# Fitting a minibinder to a ToxN/AbiQ family toxin

How does a small helical protein hold on to a surface made largely of loops and studded with lysines and arginines? Burying those charges without partners is costly, exposed backbone needs hydrogen bonds, and the nonpolar patches in between call for side chains of a matching shape. That is the problem posed by our target, a bacterial type III toxin-antitoxin toxin of the ToxN/AbiQ family.

The target sequence, which may be one domain of the protein: MEKLNFYYVDFAYTNYLKNAEIEKRGVSRVPNMDYGVSRKRKFLCGVVLQVREMNYYVPVTSFKQQKPDNFLIQADNGQIVASLRFNYMFPVPKSALSLRSIDDEPDRAYRALLAQELRFCIKNQERIQYLAERTYKRVLLGKNPGLVANSCDFLLLEHKCQLWVTQNTDG

The starting binder, 66 residues long: QAFSSAEKDRLMREFFKRHPDRSGLSNAEMLREFRRYVAANSNFTPEQAADVVADAAFLYGLDDRR

Predicted structure:
């Protein structure tokens, strides 16, 4: 798979996925990517997993506590600064993505932090991809009800991703 | 680990129906009010409540750094 990078995702697409989860199980684990009070736009890391030609992306979060289904991101000084939470990963088609270019970040300190985070993710790419697949398998196996309830509905969202592609060819 | 995901979801759904985007509250103010709501409307331990608030921050886009 290609080197990991950071991406923005189309709000219409994530809202489409959220609505599907709400319709099926009354709740969604796809985050609100266009919550208007935020100063900084949320972004994803990927590709962390590929299933049947669909690419998975995982939100980069400020949550810094180790959990069974996450990966902690360190800055250059070894400080934990972010995490990838694989229970919140979801498939995204190319047409719904745009690159989060680090060079385009105007805040110098934040630009430096993003560069350190991306470098750390690339250095650990094999581990990240292993952990994403492990969470995928654990959710599908279904032995941990709490994990299933707190994860995206991977099979539902894969189906919806495929439908989106056939319906939105110039997105 | 075994606290109810259904109760977490109920608390989030109830609170955020009444505090939609653009309510005039900052992200920090919104999260502080949600923490108060969780404490008043659940039997979660302080640790469980903190996890619920962190998950809400993530799911509702209230995390200022991401």
């Amino acid at each position: 798979m290609e080197k990991l990078n950071f991406y923005y995702v189309d709000f219409a697409y994530t809202n489409y996925l959220k609505n599907a989860e709400i319709e099926k199980r009354g709740v969604s684990r796809v985050p609100n990517m266009d919550y208007g009070v935020s100063r900084k736009r949320k972004f994803l890391c990927g590709v962390v997993l590929q299933v049947r030609e669909m690419n998975y992306y995982v939100p980069v979060t400020s949550f810094k506590q180790q959990k069974p289904d996450n990966f902690l991101i360190q800055a250059d000084n070894g400080q934990i600064v972010a995490s990838l939470r694989f229970n919140y990963m979801f498939p995204v088609p190319k047409s719904a993505l745009s690159l989060r270019s680090i060079d385009d970040e105007p805040d110098r300190a934040y630009r430096a932090l993003l560069a350190q985070e991306l470098r750390f993710c690339i250095k650990n790419q094999e581990r990240i991809q292993y952990l994403a697949e492990r969470t995928y398998k654990r959710v599908l196996l279904g032995k941990n009800p709490g994990l299933v309830a707190n994860s995206c509905d991977f099979l539902l969202l894969e189906h919806k991703c495929q439908l989106w592609v056939t319906q939105n060819t110039d997105g | 680990q075994a606290f109810s995901s259904a109760e977490k979801d109920r608390l989030m759904r109830e609170f955020f129906k009444r505090h939609p985007d653009r309510s005039g509250l900052s992200n920090a103010e919104m999260l502080r009010e949600f923490r108060r709501y969780v404490a008043a409307n659940s039997n979660f331990t302080p640790e469980q409540a903190a996890d619920v608030v962190a998950d809400a921050a993530f799911l509702y886009g209230l995390d200022d750094r991401r």

All the structures and outcomes we will see are computed predictions, not laboratory measurements.

At the start, the binder's first helix places Ser5 and Lys8 beside target Asn150 and pairs Asp9 with target Arg29. Its third helix offers Phe58 and Leu59 to the area around target Tyr88, while Asp51 and Asp55 pair with target Lys67 and Arg85. In the binder's tail, Arg66 reaches target Glu117.

Every substitution is in the binder. Each candidate is made from, and compared with, the best design so far, which we call the parent sequence.

## Tyrosine 60 to phenylalanine, arginine 66 to asparagine

Changing tyrosine 60 to phenylalanine and arginine 66 to asparagine leaves the ranking about where it was. Either ring at position 60, in the third helix, only grazes target Asn32. Asn66 gives up arginine's salt bridge to target Glu117 and its contacts along Val60 to Ser62, merely brushing Lys40. The contacts do not explain why so much loss costs so little. We keep the parent sequence.

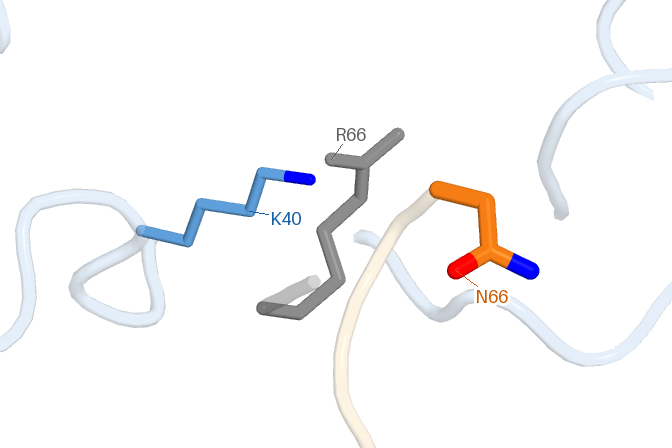
Arginine 66 to asparagine near target Lys40, with the old binder laid onto the new pose; in close-ups the old side chain is gray, the new one orange and target residues blue. Here and below, any dashes link polar atoms that lie close in one sampled model; the text counts only contacts that most of the models share.

## Arginine 13 to phenylalanine, tyrosine 60 to phenylalanine

With arginine 13 to phenylalanine and tyrosine 60 to phenylalanine, the candidate ranks worse and is dropped. Arg13, in the first helix, lay lightly against target Gly26 and Val27, but the new complex is too uncertain to read. Phe60 was tolerated a moment ago, so suspicion falls on Phe13, without proof.

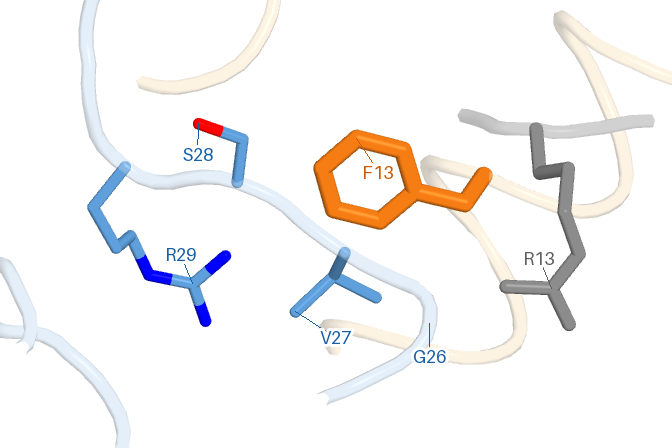
Arginine 13 to phenylalanine, beside target Gly26 through Arg29.

## Aspartate 21 to tryptophan, glycine 61 to glutamate

Aspartate 21 to tryptophan, together with glycine 61 to glutamate, is inferior by the score. Both loop positions gain contacts: Trp21 reaches target Asp34, and Glu61 presses against target Asn32, Met33, Arg39 and Lys42, where glycine hardly touched. More contact is evidently no guarantee. Perhaps the turn after the third helix needs glycine's flexibility. The parent sequence stays.

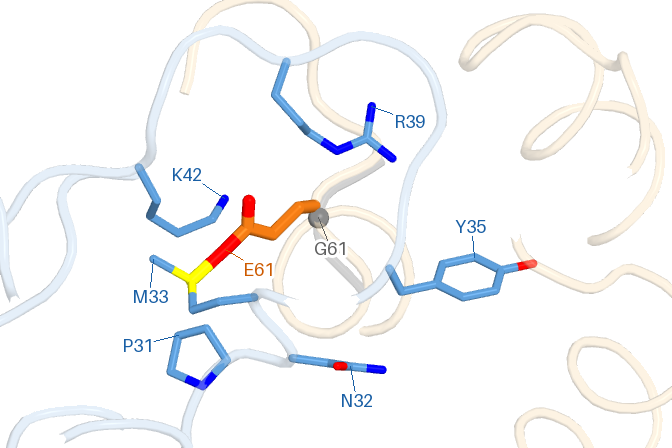
Glycine 61 to glutamate, among target Asn32, Met33, Arg39 and Lys42.

## Leucine 59 to arginine, tyrosine 60 to phenylalanine

Next come leucine 59 to arginine and tyrosine 60 to phenylalanine, which rank far worse and are discarded. Leu59, in the third helix, rested against target Arg29 and Tyr88 and shared a backbone hydrogen bond with Asn32. No reliable placement emerges for the candidate. Putting a positive charge in a nonpolar contact beside a target arginine is a plausible cause.

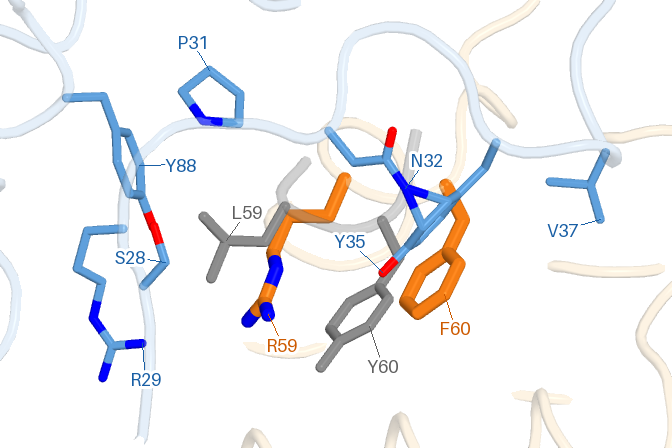
Leucine 59 to arginine and tyrosine 60 to phenylalanine, near target Arg29, Asn32 and Tyr88.

## Aspartate 21 to tryptophan, arginine 65 to leucine

Aspartate 21 to tryptophan, now with arginine 65 to leucine, scores level with the parent sequence, which we retain. Trp21 again meets target Asp34. In the tail, position 65 leaves target Ser62 for Tyr35 and Lys40, while binder Asp63 and Arg66 lose hydrogen bonds to target Ser62 and Lys42, respectively. Tolerance of Trp21 here points toward Glu61 as the earlier liability.

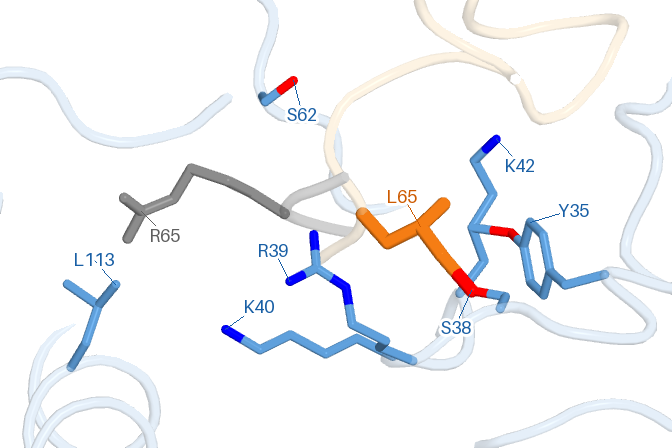
Arginine 65 to leucine, with target Tyr35, Lys40 and Ser62.

## Aspartate 55 to serine

On its own, aspartate 55 to serine ranks worse. This third-helix aspartate formed a salt bridge with target Arg85, whereas serine only skims Tyr88. Serine is probably too short to give that arginine a partner, and we keep the aspartate.

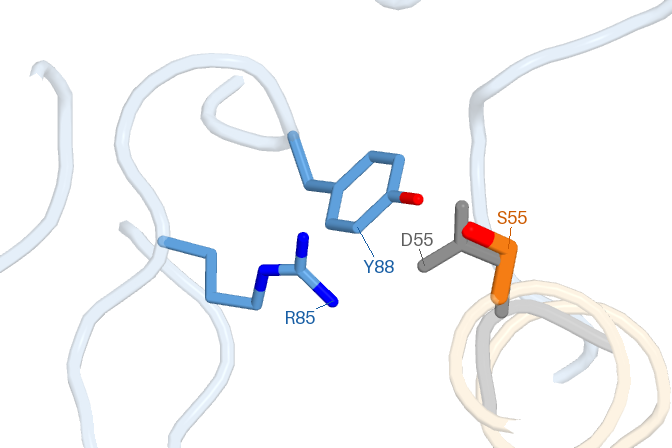
Aspartate 55 to serine, facing target Arg85 and Tyr88.

## Leucine 59 to serine

The single substitution leucine 59 to serine is inferior by the score, and the binder's position becomes uncertain. A small hydroxyl side chain presumably cannot replace leucine's nonpolar contact with target Tyr88 and the stem of Arg29. Here the loss belongs to position 59 alone, and leucine stays.

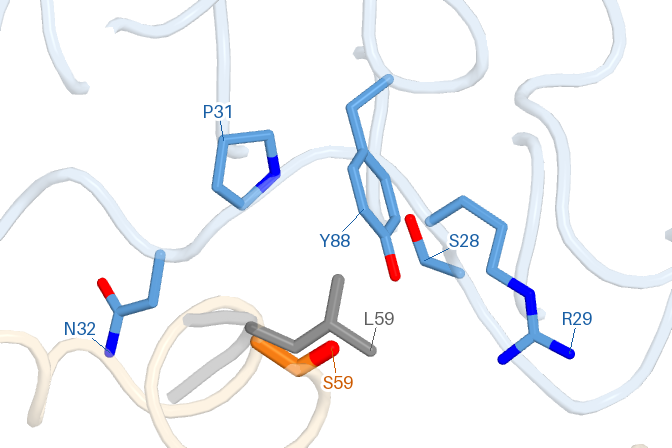
Leucine 59 to serine, near target Arg29, Pro31 and Tyr88.

## Serine 5 to valine, arginine 65 to aspartate

Serine 5 to valine, combined with arginine 65 to aspartate, is superior by the score. In the first helix, Val5 trades serine's hydrogen bond to target Asn150 for a nonpolar fit against Gly146, Ala149 and Asn150. Small target residues leave room there for a branched side chain. Asp65 hydrogen-bonds to target Ser62 and brings negative charge to a basic neighbourhood, although binder Arg66 leaves target Phe43. Either substitution could be responsible, and both enter the new parent sequence.

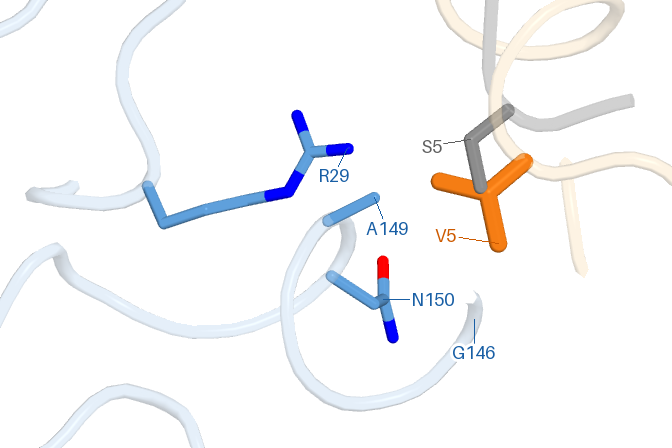
Serine 5 to valine, against target Gly146, Ala149 and Asn150.

## Asparagine 27 to tryptophan, tyrosine 60 to asparagine

The pairing of asparagine 27 to tryptophan with tyrosine 60 to asparagine ranks worse and goes no further. Trp27, in the second helix, leans on target Arg39, which asparagine scarcely reached, and position 60 remains marginal. Binder Asp65 swaps its bond to target Ser62 for a salt bridge with Arg39. These contacts do not explain the decline, though asparagine's poor helix propensity may contribute.

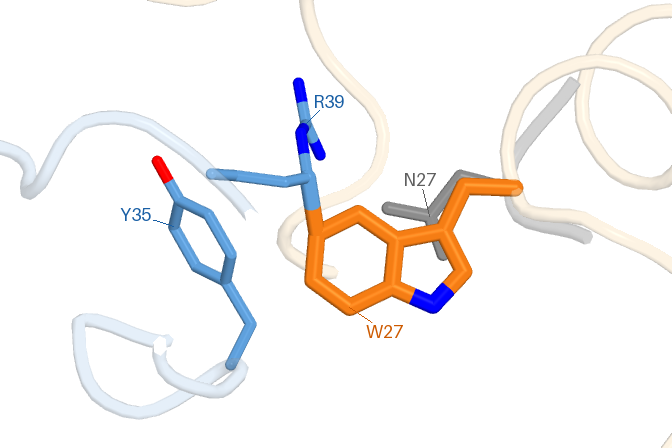
Asparagine 27 to tryptophan, beside target Tyr35 and Arg39.

## Phenylalanine 58 to leucine

Phenylalanine 58 to leucine ranks better and becomes the parent sequence. This third-helix residue sits in a pocket formed by target Pro31, Pro59, Thr61 and Tyr88. Leucine meets the same walls and adds a backbone hydrogen bond with target Asn32, while binder Asp65 loses its bond to target Ser62. The smaller side chain probably lets the helix settle against the target loop.

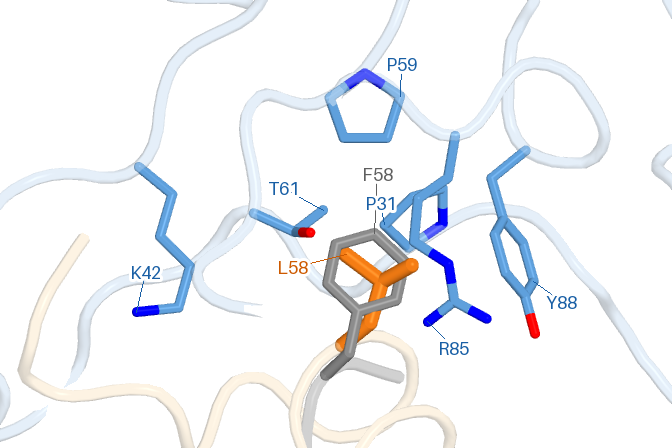
Phenylalanine 58 to leucine, among target Pro31, Pro59, Thr61 and Tyr88.

## Leucine 59 to tryptophan, arginine 66 to valine

When we take leucine 59 to tryptophan and arginine 66 to valine, the result is far inferior by the score. The binder adopts a different pose. Trp59 lies against target Met33, Tyr35, Lys42, Pro59 and Thr61, away from leucine's partners, and Val66 lands on target Gly146 and Leu147, far from Glu117. Tryptophan may be too bulky for the original arrangement, though neither change is isolated. Both are dropped.

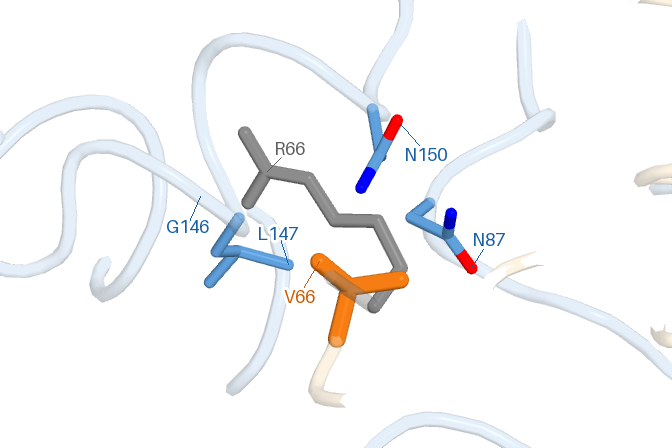
Arginine 66 to valine near target Gly146 and Leu147, with the old binder laid onto the new pose.

## Glutamine 1 to aspartate, arginine 13 to glutamine

Glutamine 1 to aspartate plus arginine 13 to glutamine gives a candidate that ranks better. Neither old residue held a steady contact in the parent sequence. Now Gln13 hydrogen-bonds to the backbone of target Gly26, Asp1 grazes target Gly146, and binder Ala2 settles on target Pro145. An amide suits exposed backbone, and both changes make the binder more negative, which may suit this basic site. We carry both forward.

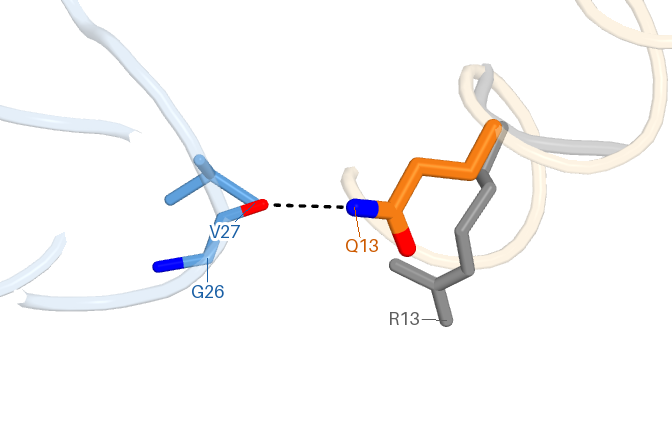
Arginine 13 to glutamine, next to target Gly26 and Val27.

## Arginine 66 to lysine

Arginine 66 to lysine makes no real difference to the score. Lysine preserves the salt bridge with target Glu117, loses the hydrogen bond to Val81, and gains a backbone bond with Lys42 and contact with Phe43, Val60 and Ser62. Either long, positive side chain appears to fit, and arginine remains.

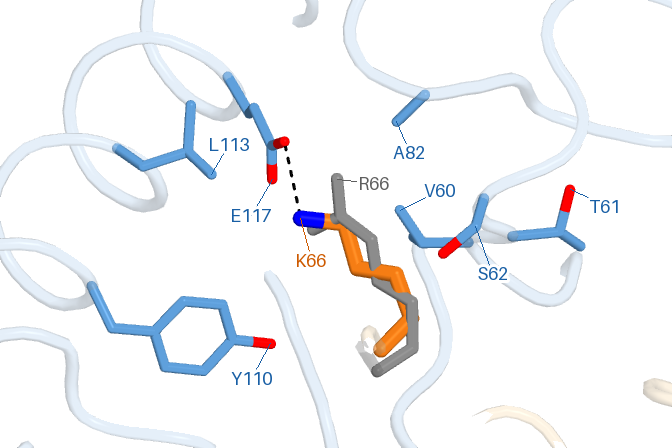
Arginine 66 to lysine, with target Val60, Thr61, Ser62 and Glu117.

## Lysine 8 to glutamine, aspartate 55 to asparagine

Lysine 8 to glutamine and aspartate 55 to asparagine together rank alongside the parent sequence, which stands. Gln8 keeps the hydrogen bond to target Asn150 without lysine's like charge near Arg29. Asn55 hydrogen-bonds to target Arg85 and Tyr88, replacing the salt bridge, while binder Ala2 and Asp51 slip off target Pro145 and Phe63. Recalling serine, reaching Arg85 may matter more than charge, although opposing effects could be cancelling.

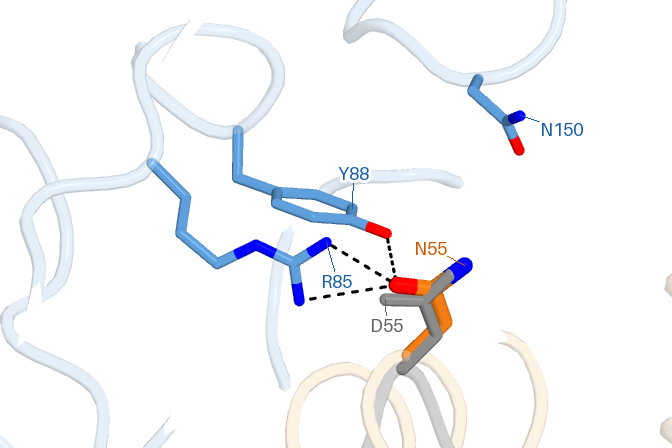
Aspartate 55 to asparagine, with target Arg85, Tyr88 and Asn150.

## Glycine 61 to histidine, arginine 66 to glutamine

A candidate carrying glycine 61 to histidine and arginine 66 to glutamine ranks far worse and is set aside. His61 inserts among target Asn32, Met33, Tyr35 and Lys42, and Gln66 abandons target Glu117. New contacts appear elsewhere, but binder Leu58 and Tyr60 lose their backbone bonds with target Asn32, as does Asp63 with Lys42. Since an amide at 66 was tolerated earlier, crowding at 61 seems the likelier cause.

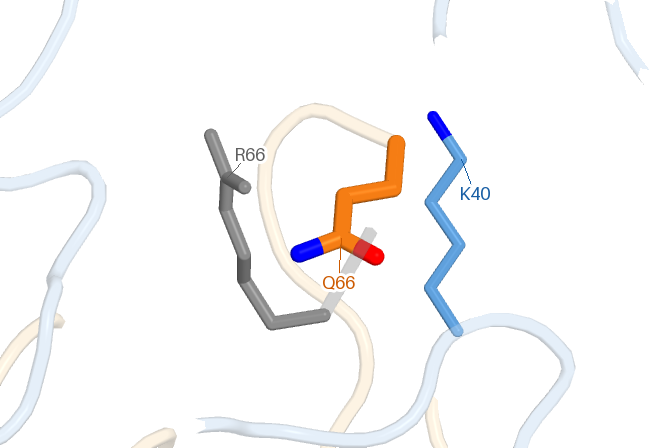
Arginine 66 to glutamine near target Lys40, with the old binder laid onto the new pose.

## Aspartate 1 to phenylalanine, leucine 58 to tyrosine

Aspartate 1 to phenylalanine, with leucine 58 to tyrosine, proves inferior by the score. Phe1 finds no lasting partner. Tyr58 occupies leucine's pocket, but the backbone bonds from positions 58 and 60 to target Asn32 disappear, and binder Leu59 leaves target Tyr88. This fits the idea that a ring props the helix away, though Phe1 may contribute. The parent sequence is unchanged.

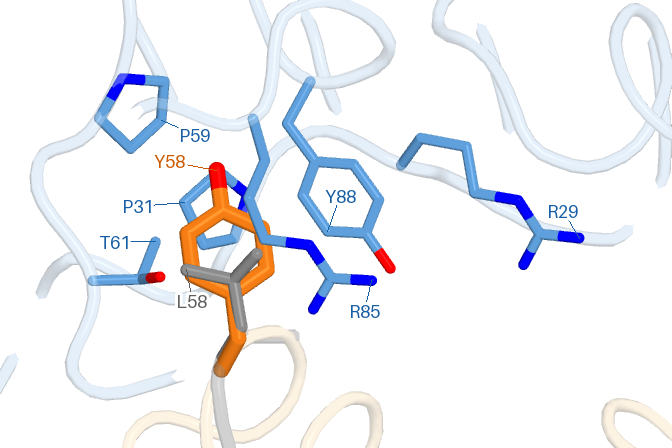
Leucine 58 to tyrosine, among target Pro31, Pro59, Thr61 and Tyr88.

## Aspartate 1 to asparagine

Aspartate 1 to asparagine leaves the score essentially unchanged. Both residues only brush target Gly146, so the charge at this end seems unimportant, hinting that Gln13 drove the earlier gain. We keep aspartate.

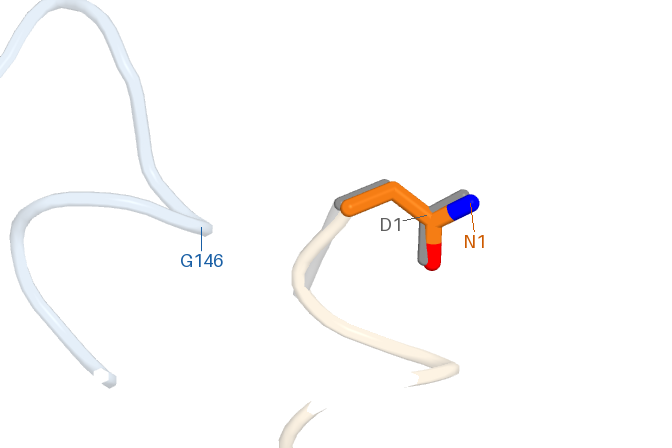
Aspartate 1 to asparagine, near target Gly146.

## Leucine 59 to methionine, aspartate 63 to glycine

With leucine 59 to methionine and aspartate 63 to glycine, the candidate is far inferior by the score. Met59 retains target Arg29 but loses Tyr88 and the backbone bond with Asn32. Gly63 forfeits the tail's hydrogen bonds to target Lys42 and Ser62, and even binder Gln13 lets go of target Gly26. Both substitutions add flexibility and may loosen the interface. Neither is kept.

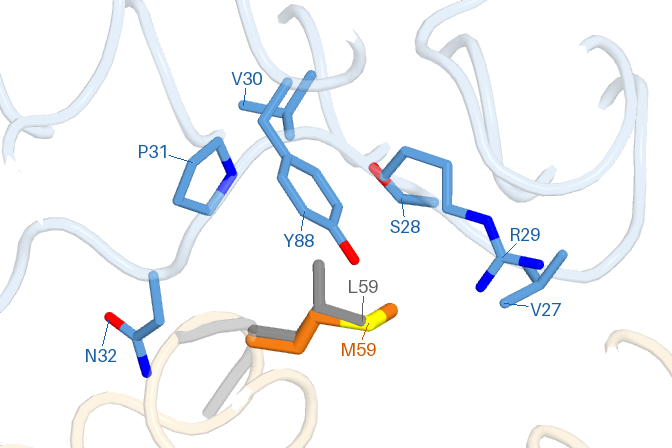
Leucine 59 to methionine, with target Arg29, Asn32 and Tyr88.

## Lysine 8 to glutamate, glycine 61 to methionine

Lysine 8 to glutamate, alongside glycine 61 to methionine, ranks far worse and is rejected. Glu8 turns a like-charge approach into a salt bridge with target Arg29, but gives up Asn150. Met61 makes backbone bonds with target Asn32 and Lys42, while binder Leu59 and Asp63 lose theirs to those same residues. The rearranged turn may outweigh the attractive new charge pair, but we cannot separate them.

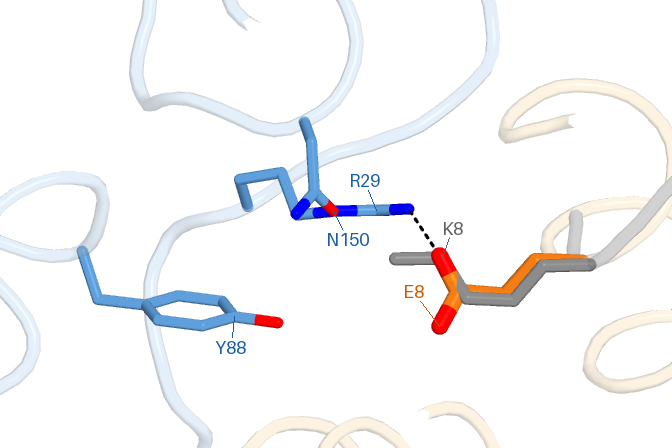
Lysine 8 to glutamate, with target Arg29, Tyr88 and Asn150.

## The resulting design and what the target wants

The best design overall is the one that introduced Asp1 and Gln13, and it also carries Val5, Leu58 and Asp65. It ranks far better than the start, with a confidently predicted interface.

Its sequence: DAFSVAEKDRLMQEFFKRHPDRSGLSNAEMLREFRRYVAANSNFTPEQAADVVADAALLYGLDDDR

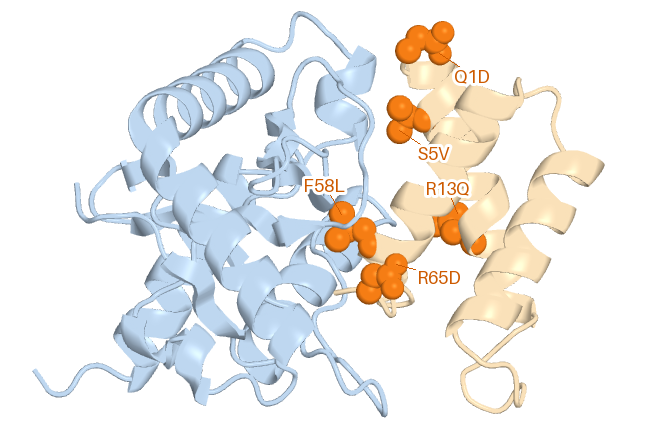
The whole final complex, with the target pale blue, the binder pale orange and side chains that differ from the start as orange spheres.

At the centre, the predictions favor leucines at binder positions 58 and 59, flanking target Tyr88 while the backbone bonds to Asn32. Rings at 58 rank below leucine, and every candidate that replaces Leu59 or Gly61 falls behind, although most carry a second substitution. Position 55 appears to need an acid or amide that reaches target Arg85, with Asp51 nearby pairing with Lys67.

On the first helix, the favored design has a small nonpolar residue at 5 against target Gly146 and Ala149, an acid at 9 for Arg29, and an amide at 13 for the Gly26 backbone. In the tail, Asp63 bonds to target Lys42 and Ser62, and arginine or lysine at 66 reaches Glu117, though that salt bridge is not shown to be essential.

Above all, the predictions favor avoiding extra bulk at the end of the third helix, where new side-chain contacts repeatedly come at the expense of backbone hydrogen bonds to the target.